The binder covers a mostly helical surface of an integrase core domain from Enterobacterales, where tyrosine and leucine side chains lie among charged residues beside a loop with accessible backbone.

Target sequence: MAPNTLQRDFTAQGPNQKWVTDITEFRVADEKLYLSSVLDLFNGEIIAYEMSRKPVFSLVKTMLNKALSTLKTEEKPLLHSDQGWHYQMAAYQHQLQENGIEQSMSRKGNCLDNAVMENFFGHLKAELYYLQRFESVEHLSEEIGMYIDYYNNRRIKQKLKGLSPVEYRTQALMVA

Starting minibinder, 77 residues: ELKAATDREFRRTDIAFRKSAAKLGRNVAIAFAKARALGKDSEPYRRIVRPVRRWQRRSKRLFARVQLLMKRLDLLQ

Folding the sequences together gives this model.
């Protein structure tokens, strides 16, 4: 089991230093949809996501492949999660090790360690999922994708000086 | 000048949308759980659901305006 190297330090000095990941579920008609996502603690940006009707390991594996593909060779974020079985799989941990990514896991029963991701899921549900009745998993999946695009590129955040996550990262990289 | 005015309207509208959605989000799951226990043809069901649907419509209208203003800002660049 990976140690909790995040240690309640939810701040990052720049992009791709501290990532968090989690899974949430949605009920649609008589089915379920699962969303796995990676969030950058620097600006709250969703780096990668994947969706599936079942909580299978390939959901997390595919999401992780997408997230890792965004990194420059020198970028080695710490990746934090809860103690979910997906994150304890040897294949998951091996892939992180191969990429030089440090794994961090919350302590058992400590719900505060992943609060930033839970806040994102809360916004997604309040600003999309609860606003209408969705007819199918396909419909909800399409709308979640569009919401994440809005969230990353357009949704302004007061703590980011009135910028969206992508705008904030872009401004920070230009100064650096 | 037009870009700056449009940006100010976008920011105000986006804030209003998020506030409206936040009120709805706090109450939706609780309201519909109570409503399901009552049956969808009952007056107590309708009393719970009607305000929630009013907030849903308000939030959807605000977001439609946000989307329109985003498109206008893209065209002004």
């Amino acid at each position: 089991m990976a140690p909790n190297t995040l240690q309640r330090d939810f701040t990052a000095q720049g992009p791709n230093q501290k990532w968090v990941t989690d899974i949430t579920e949605f009920r649609v008609a008589d089915e379920k949809l699962y969303l796995s996502s990676v969030l950058d603690l620097f600006n709250g940006e969703i780096i990668a996501y994947e969706m599936s009707r079942k909580p299978v390991f390939s959901l997390v594996k595919t999401m992780l492949n997408k997230a890792l593909s965004t990194l420059k060779t020198e970028e080695k974020p710490l990746l934090h999660s809860d103690q979910g079985w997906h994150y304890q799989m040897a294949a998951y941990q091996h892939q992180l090790q191969e990429n030089g990514i440090e794994q961090s896991m919350s302590r058992k029963g400590n719900c505060l360690d992943n609060a930033v991701m839970e806040n994102f899921f809360g916004h997604l549900k309040a600003e999309l999922y609860y606003l209408q009745r969705f007819e199918s998993v396909e419909h909800l999946s399409e709308e979640i994708g569009m919401y994440i695009d809005y969230y990353n590129n357009r949704r302004i955040k007061q703590k980011l000086k009135g910028l969206s996550p992508v705008e904030y990262r872009t401004q920070a990289l230009m100064v650096a | 000048e037009l870009k700056a005015a449009t940006d100010r309207e976008f920011r105000r509208t986006d804030i209003a949308f998020r506030k409206s959605a936040a009120k709805l989000g706090r109450n939706v799951a609780i309201a519909f759980a109570k409503a399901r226990a009552l049956g969808k043809d009952s007056e107590p069901y309708r009393r719970i659901v009607r305000p929630v649907r009013r907030w849903q419509r308000r939030s959807k209208r605000l977001f439609a305006r946000v989307q329109l203003l985003m498109k206008r800002l893209d065209l002004l660049q």

The binder's first helix runs from the target loop around Ile156 to Tyr130, and its second returns across the target's Leu131, Tyr150 and Arg154. All structures and binding outcomes here are computed predictions, not measurements. Each variant is made from, and compared with, the best design so far, called the reference.

## Variant 1: position 21

Changing binder Ala21 to Phe makes predicted binding far worse. In the reference, this first-helix alanine rests against target Glu127, whereas the variant has no reliable placement on the target. A phenyl ring probably needs more room than this close approach allows. The starting design remains the reference.

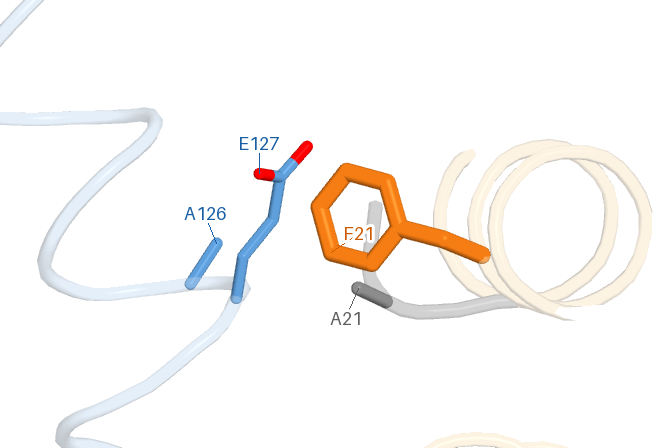
Binder Ala21 to Phe, with the old side chain gray, the new one orange, and target Ala126 and Glu127 blue. Only one of the repeated predictions is pictured each time, with dashes for its possible hydrogen bonds; the description keeps to bonds found in a majority of the models.

## Variant 2: positions 14, 24 and 66

Here the binder takes Asp14 to Asn, Leu24 to Gln and Val66 to Leu, and modelled binding is greatly diminished. Asp14 hydrogen-bonds to target Tyr150, Val66 lies against the same residue, and Leu24 meets target Leu131. The variant cannot be positioned with confidence. A weaker hydrogen-bond acceptor, a lost hydrophobic contact or crowding could each be responsible, and no replacement is kept.

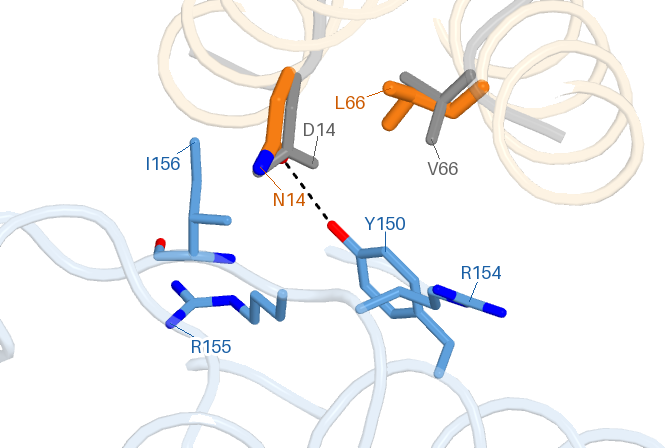
Binder Asp14 to Asn and Val66 to Leu near target Tyr150, Arg154, Arg155 and Ile156.

## Variant 3: positions 11, 36 and 59

Binder Arg11 to Glu, Arg36 to Gln and Ser59 to Leu give a large predicted regression from the reference. Arg11 lies against target Ile156 and hydrogen-bonds to the Gly162 backbone, Ser59 touches target Leu131, and Arg36 has no lasting contact. No dependable complex emerges. Glutamate cannot replace arginine as a hydrogen-bond donor, which may matter, but the replacements are not tested separately.

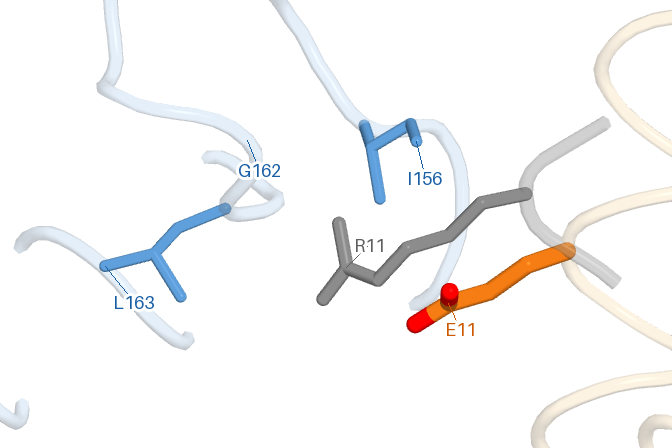
Binder Arg11 to Glu beside target Ile156, Gly162 and Leu163.

## Variant 4: positions 11, 17 and 28

Compared with the reference, binder Arg11 to Gln, Phe17 to Lys and Val28 to Trp produce much looser predicted binding. Arg11 reaches the target loop, Phe17 covers target Glu127, Leu131 and Tyr150, and Val28 meets target Tyr130. The new contacts are uncertain. Shorter reach, a charge on a partly hydrophobic patch and excess bulk are all plausible costs.

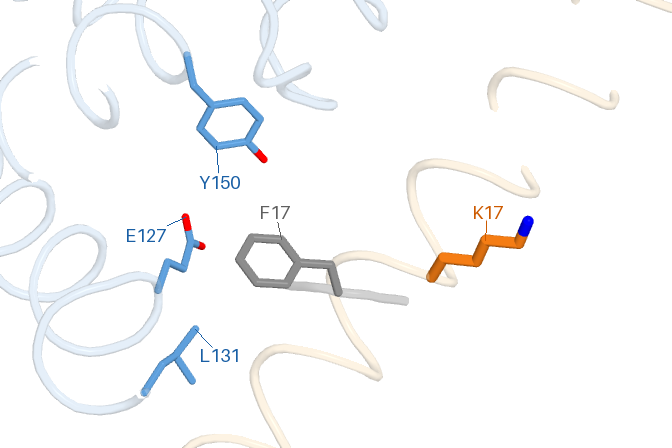
Binder Phe17 to Lys, overlaid on the reference pose, with target Glu127, Leu131 and Tyr150.

## Variant 5: position 14

Binder Asp14 to Pro amounts to a major predicted setback. Proline cannot reproduce the aspartate's hydrogen bond to target Tyr150, and it lacks the backbone amide hydrogen that helps hold a helix together. Either effect could explain why the variant finds no convincing position.

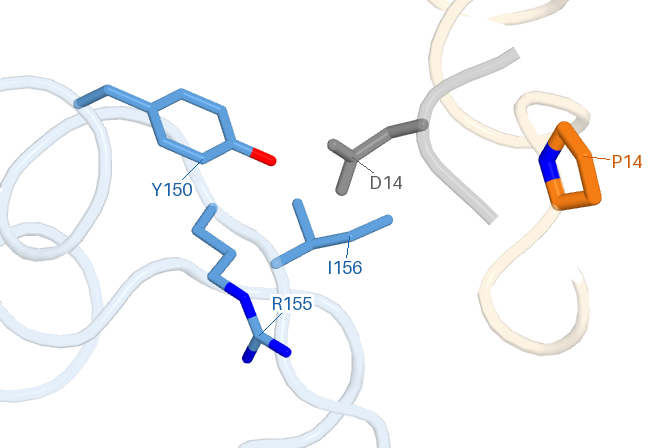
Binder Asp14 to Pro, overlaid on the reference pose, with target Tyr150, Arg155 and Ile156.

## Variant 6: positions 67 and 70

Binder Gln67 to Arg and Met70 to Glu appear strongly favorable to predicted binding. Gln67, on the second helix, has no steady partner, while Arg67 forms a salt bridge with target Glu143 and lies against Met146. Glu70 keeps the methionine's contact with target Arg154, loses that with Tyr150, and sits near the like-charged Asp149.

Elsewhere, binder Leu24, Phe63 and Leu73 gain contacts with target Tyr130, Leu131 and Arg154 respectively, while binder Phe17 and Ser59 lose theirs with Leu131. The salt bridge may contribute, but the gain belongs to the pair, and both replacements enter the new reference.

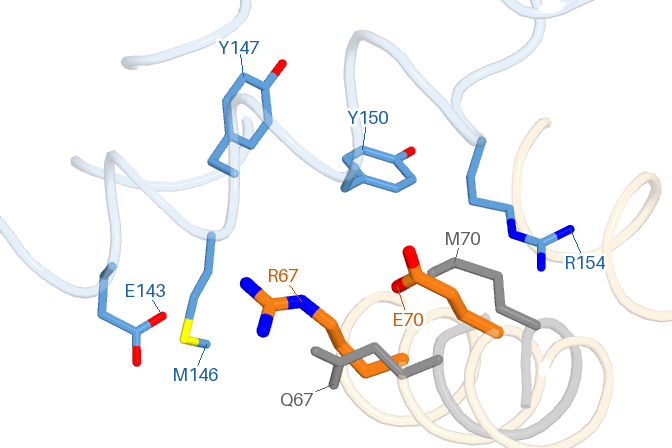
Binder Gln67 to Arg and Met70 to Glu with target Glu143, Met146, Tyr147, Tyr150 and Arg154.

## Variant 7: position 18

With Arg18 to Pro, the binder is expected to bind far worse. Arg18 lies against target Arg155, despite their shared charge, and hydrogen-bonds to the Ile156 backbone. The variant has no trustworthy bound arrangement, probably because proline removes that donor and disturbs the first helix.

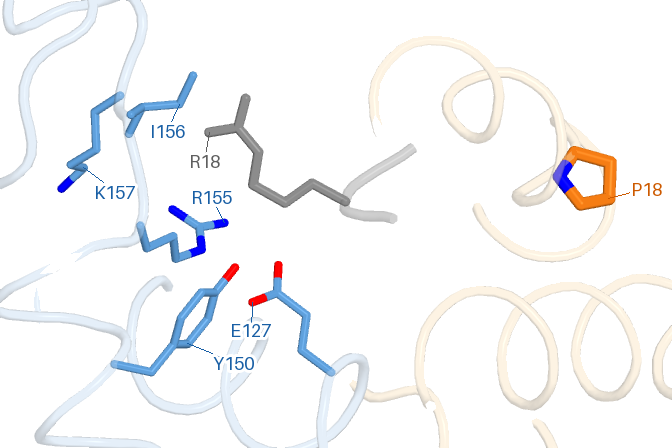
Binder Arg18 to Pro, overlaid on the reference pose, near target Arg155, Ile156 and Lys157.

## Variant 8: positions 28, 63 and 73

Here binder Val28 to Leu, Phe63 to Ile and Leu73 to Asp are examined, and predicted binding falls sharply. Leu28 still meets target Tyr130, and Asp73 exchanges packing against target Arg154 for a salt bridge. However, Ile63 only grazes target Leu131, where Phe63 spans Leu131 and Tyr150. Binder Val66 also loses Tyr150, although Ser59 regains Leu131. Poorer hydrophobic coverage may outweigh the new charge pair.

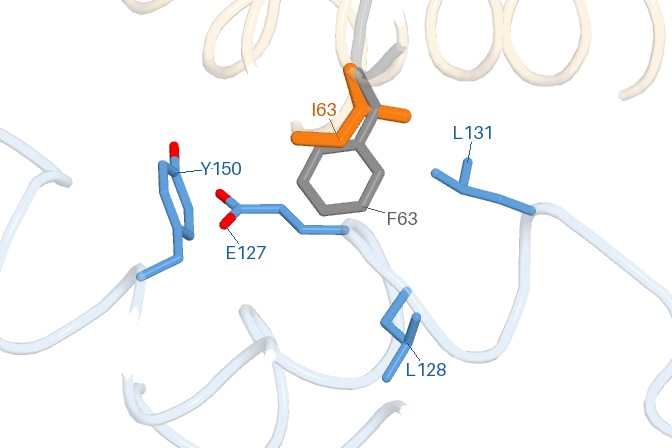
Binder Phe63 to Ile with target Glu127, Leu128, Leu131 and Tyr150.

## Variant 9: positions 10 and 28

Binder Phe10 to Ala with Val28 to Asn registers a steep computed regression. Phe10 rests on target Arg154 and Val28 on target Tyr130, at opposite ends of the first helix's footprint. The variant's placement is unresolved. Losing a ring at one end and a nonpolar side chain at the other plausibly loosens that helix's hold.

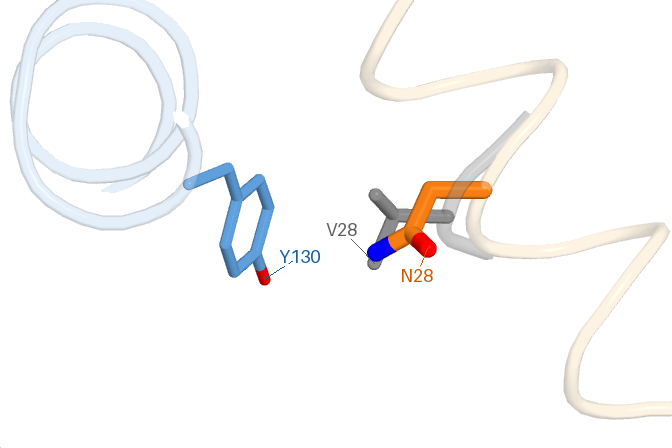
Binder Val28 to Asn, overlaid on the reference pose, beside target Tyr130.

## Variant 10: positions 14 and 17

Relative to the reference, binder Asp14 to Tyr and Phe17 to Leu yield much weaker modelled binding. Asp14 now hydrogen-bonds to target Tyr150 and the Ile156 backbone, while Phe17 leans on target Glu127. No reliable contacts can be assigned to the variant. Tyrosine seems too large for the aspartate's polar niche, though the smaller residue at 17 may share the blame.

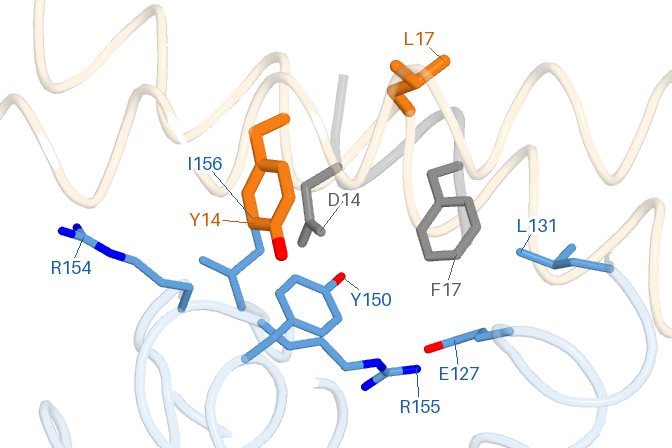
Binder Asp14 to Tyr and Phe17 to Leu, overlaid on the reference pose, near target Glu127, Leu131, Tyr150 and Ile156.

## Variant 11: positions 10 and 70

The prediction for binder Phe10 to Gln and Glu70 to Lys is a severe setback. Both original residues touch target Arg154, and the variant settles into no clear position. Lysine might suit nearby target Asp149, but it also brings positive charge toward Arg154 just as that residue loses its aromatic partner.

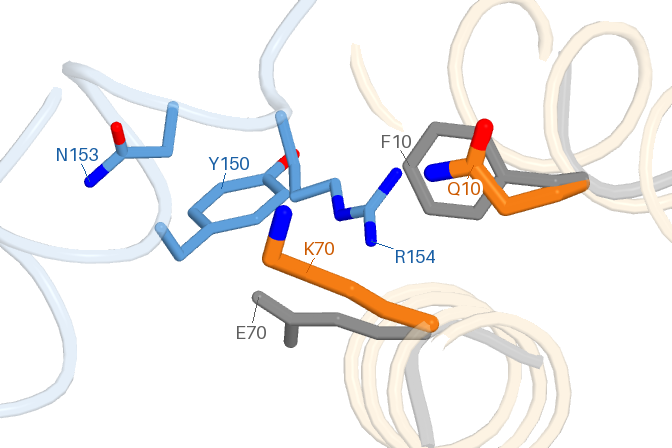
Binder Phe10 to Gln and Glu70 to Lys, overlaid on the reference pose, with target Tyr150, Asn153 and Arg154.

## Variant 12: position 29

Binder Ala29 to Lys seems inconsequential for predicted binding. Neither side chain keeps in contact with the target, so this first-helix position presumably has room for the added length and charge. The replacement is not carried forward.

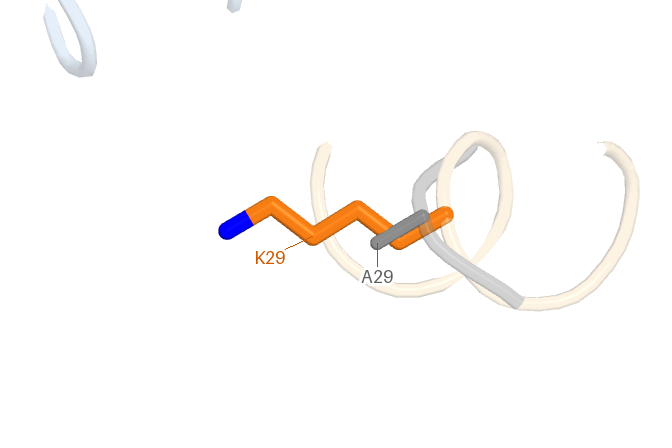
Binder Ala29 to Lys, with no target residue close enough to be drawn.

## Variant 13: positions 28 and 63

Val28 to Leu and Phe63 to His leave the binder's predicted binding about the same. Leu28 preserves the contact with target Tyr130, and His63 stays against target Leu131 without retaining Tyr150. Since Leu28 is tolerated here, the loss in variant 8 more likely involves Ile63 or Asp73. A flat ring may suit position 63 better than a branched chain. The reference is unchanged.

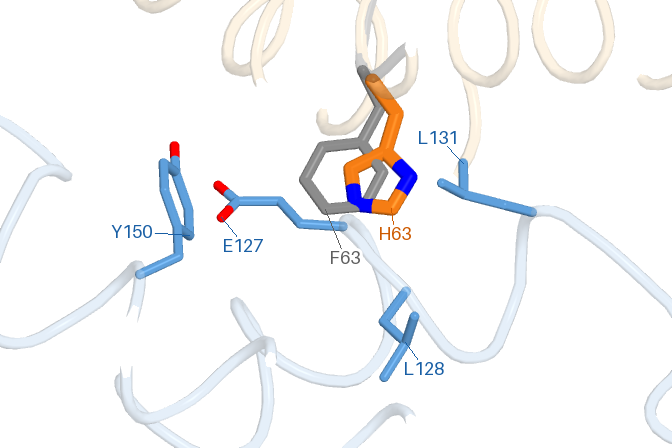
Binder Phe63 to His with target Glu127, Leu128, Leu131 and Tyr150.

## Variant 14: position 18

Here binder Arg18 to Gln is examined, and modelled binding is enhanced. Glutamine keeps the hydrogen bond to the target's Ile156 backbone and also hydrogen-bonds to Arg155, which previously faced a like charge. Exchanging repulsion for a neutral polar partner is the likely benefit, and it comes even though binder Arg67 loses its salt bridge to target Glu143. Gln18 joins the reference.

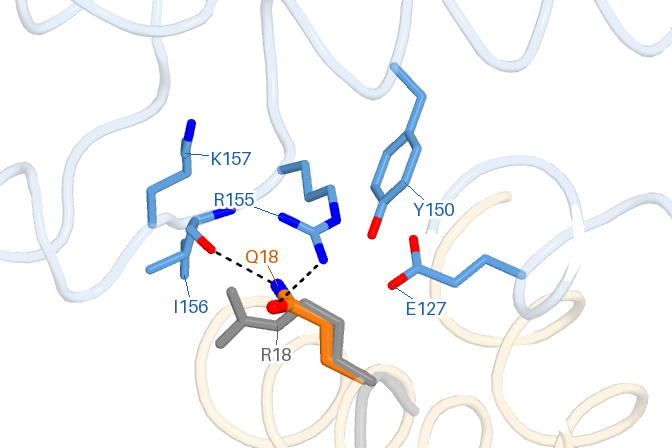
Binder Arg18 to Gln near target Arg155, Ile156 and Lys157.

## Variant 15: positions 63 and 67

Binder Phe63 to Tyr and Arg67 to Met bring essentially no predicted change from the reference. Tyr63 retains target Leu131 and Tyr150 and also reaches Leu128 and Tyr147. Met67 settles against target Tyr150, whereas Arg67 in this reference only brushes Met146. The broader contact brings no evident advantage, although opposing effects could cancel. Neither replacement is kept.

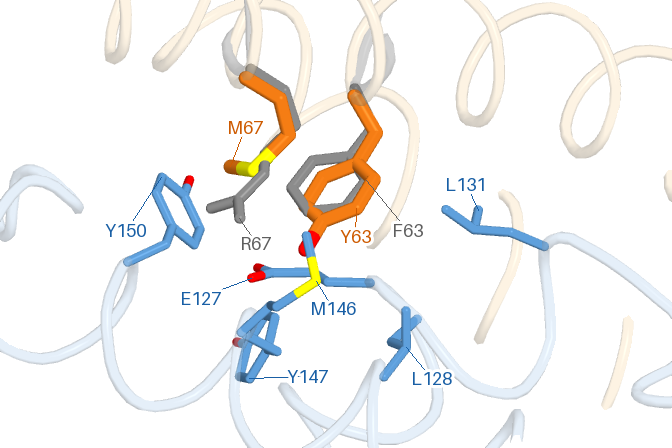
Binder Phe63 to Tyr and Arg67 to Met near target Leu128, Leu131, Met146, Tyr147 and Tyr150.

## Variant 16: positions 18, 28 and 70

Against the reference, binder Gln18 to Trp, Val28 to Asn and Glu70 to Ile produce looser computed binding. Trp18 lies on target Arg155 but lacks glutamine's hydrogen bonds to the loop. Asn28 still meets target Tyr130, and Ile70 touches Tyr150 as well as Arg154. Binder Asp14 gains packing with target Ile156, while binder Leu73 loses Arg154. The missing hydrogen bonds are a plausible cause, though not an isolated one.

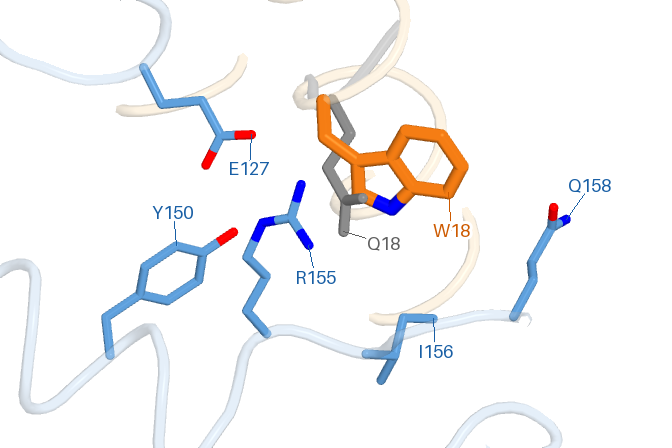
Binder Gln18 to Trp near target Arg155, Ile156 and Gln158.

## Variant 17: position 70

Binder Glu70 to Met is predicted to be a neutral change. Restoring methionine removes the like charge near target Asp149 and recovers contact with Tyr150. Binder Arg67 regains target Glu143 and Met146, while binder Ala21 loses target Ala126. These mostly attractive shifts do not explain the flat outcome. The result does suggest that Arg67 drives the gain in variant 6, although the background differs. The reference keeps Glu70.

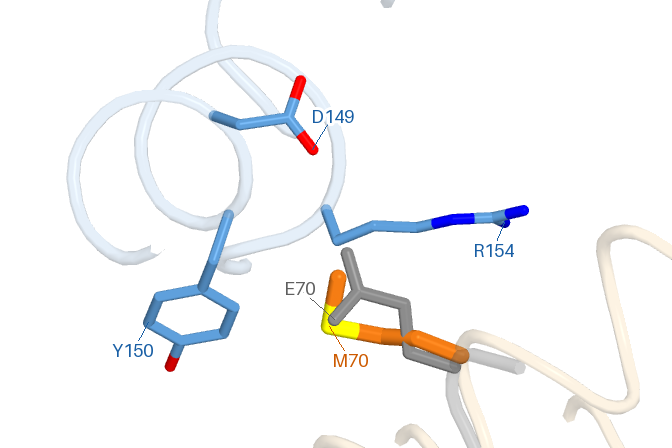
Binder Glu70 to Met with target Asp149, Tyr150 and Arg154.

## Variant 18: positions 1, 32 and 70

Placed in the reference, binder Glu1 to Ser, Phe32 to Glu and Glu70 to Met appear favorable to predicted binding. Position 1 has no steady target contact either way, and Glu32 just brushes target Tyr130, where Phe32 has no stable partner. Met70 again covers target Tyr150 and Arg154. Binder Arg67 recovers its bridge to target Glu143, while binder Gln56 loses a hydrogen bond to the target's Leu131 backbone.

Because Met70 alone is neutral, the gain presumably requires Ser1, Glu32 or both, but the contacts do not show why. All three replacements are carried forward.

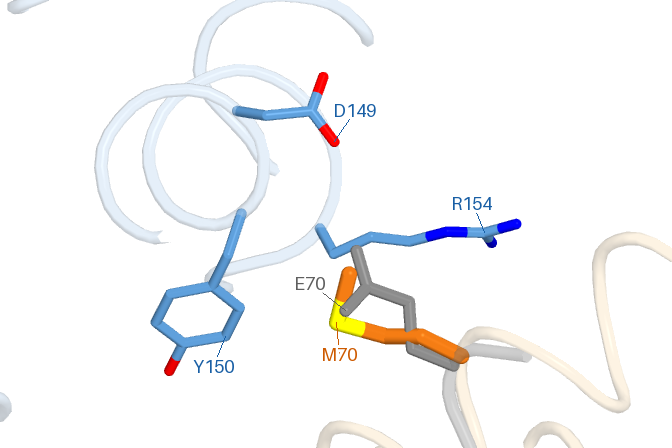
Binder Glu70 to Met beside target Asp149, Tyr150 and Arg154.

## What the target wants

Variant 18 is the best design overall, with a confidently modelled interface and far better predicted binding than the start. Its net replacements are Glu1 to Ser, Arg18 to Gln, Phe32 to Glu and Gln67 to Arg.

Final sequence: SLKAATDREFRRTDIAFQKSAAKLGRNVAIAEAKARALGKDSEPYRRIVRPVRRWQRRSKRLFARVRLLMKRLDLLQ

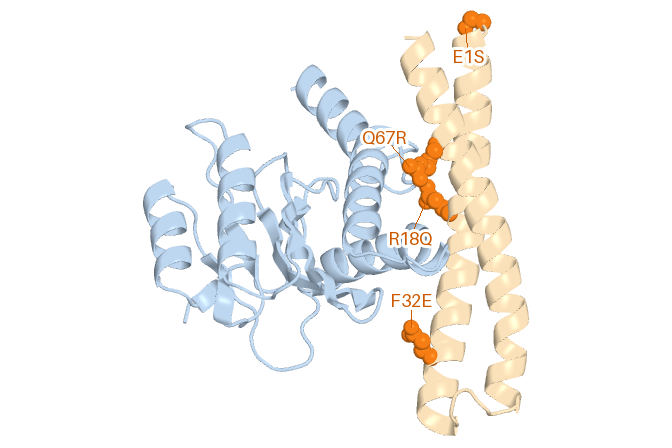
The final complex, with the target pale blue, the binder pale orange, and side chains that differ from the start as orange spheres.

On the binder's first helix, the predictions favor hydrogen-bonding partners for the target loop and its surroundings: Arg11 for the Gly162 backbone, Asp14 for Tyr150 and the Ile156 backbone, and a neutral Gln18 for Arg155 and the Ile156 backbone. Binder position 21 is best kept small against target Ala126 and Glu127. The binder's aromatic Phe10 covers target Arg154, its Phe17 covers Glu127 and Tyr150, and its aliphatic Leu24 and Val28 meet Tyr130. Only positions 14, 18 and 21 among these are tested alone.

On the second helix, the predictions favor a ring at binder position 63 over target Leu131, with Phe, His and Tyr all appearing acceptable. Binder Gln56 hydrogen-bonds to the target's Tyr130 backbone, and nonpolar Val66 rests on target Tyr150. Arg67 facing target Glu143 is probably useful, though its salt bridge is not essential. Binder Met70, Leu73 and Asp74 surround target Arg154 with packing and an opposite charge, and Glu serves about equally at 70.

The predictions argue against proline at binder positions 14 and 18, a bulky ring at 21, and a positive charge facing target Arg155. Less directly, they discourage removing the rings at binder positions 10, 17 and 63, and they show that added contacts alone do not ensure a better design.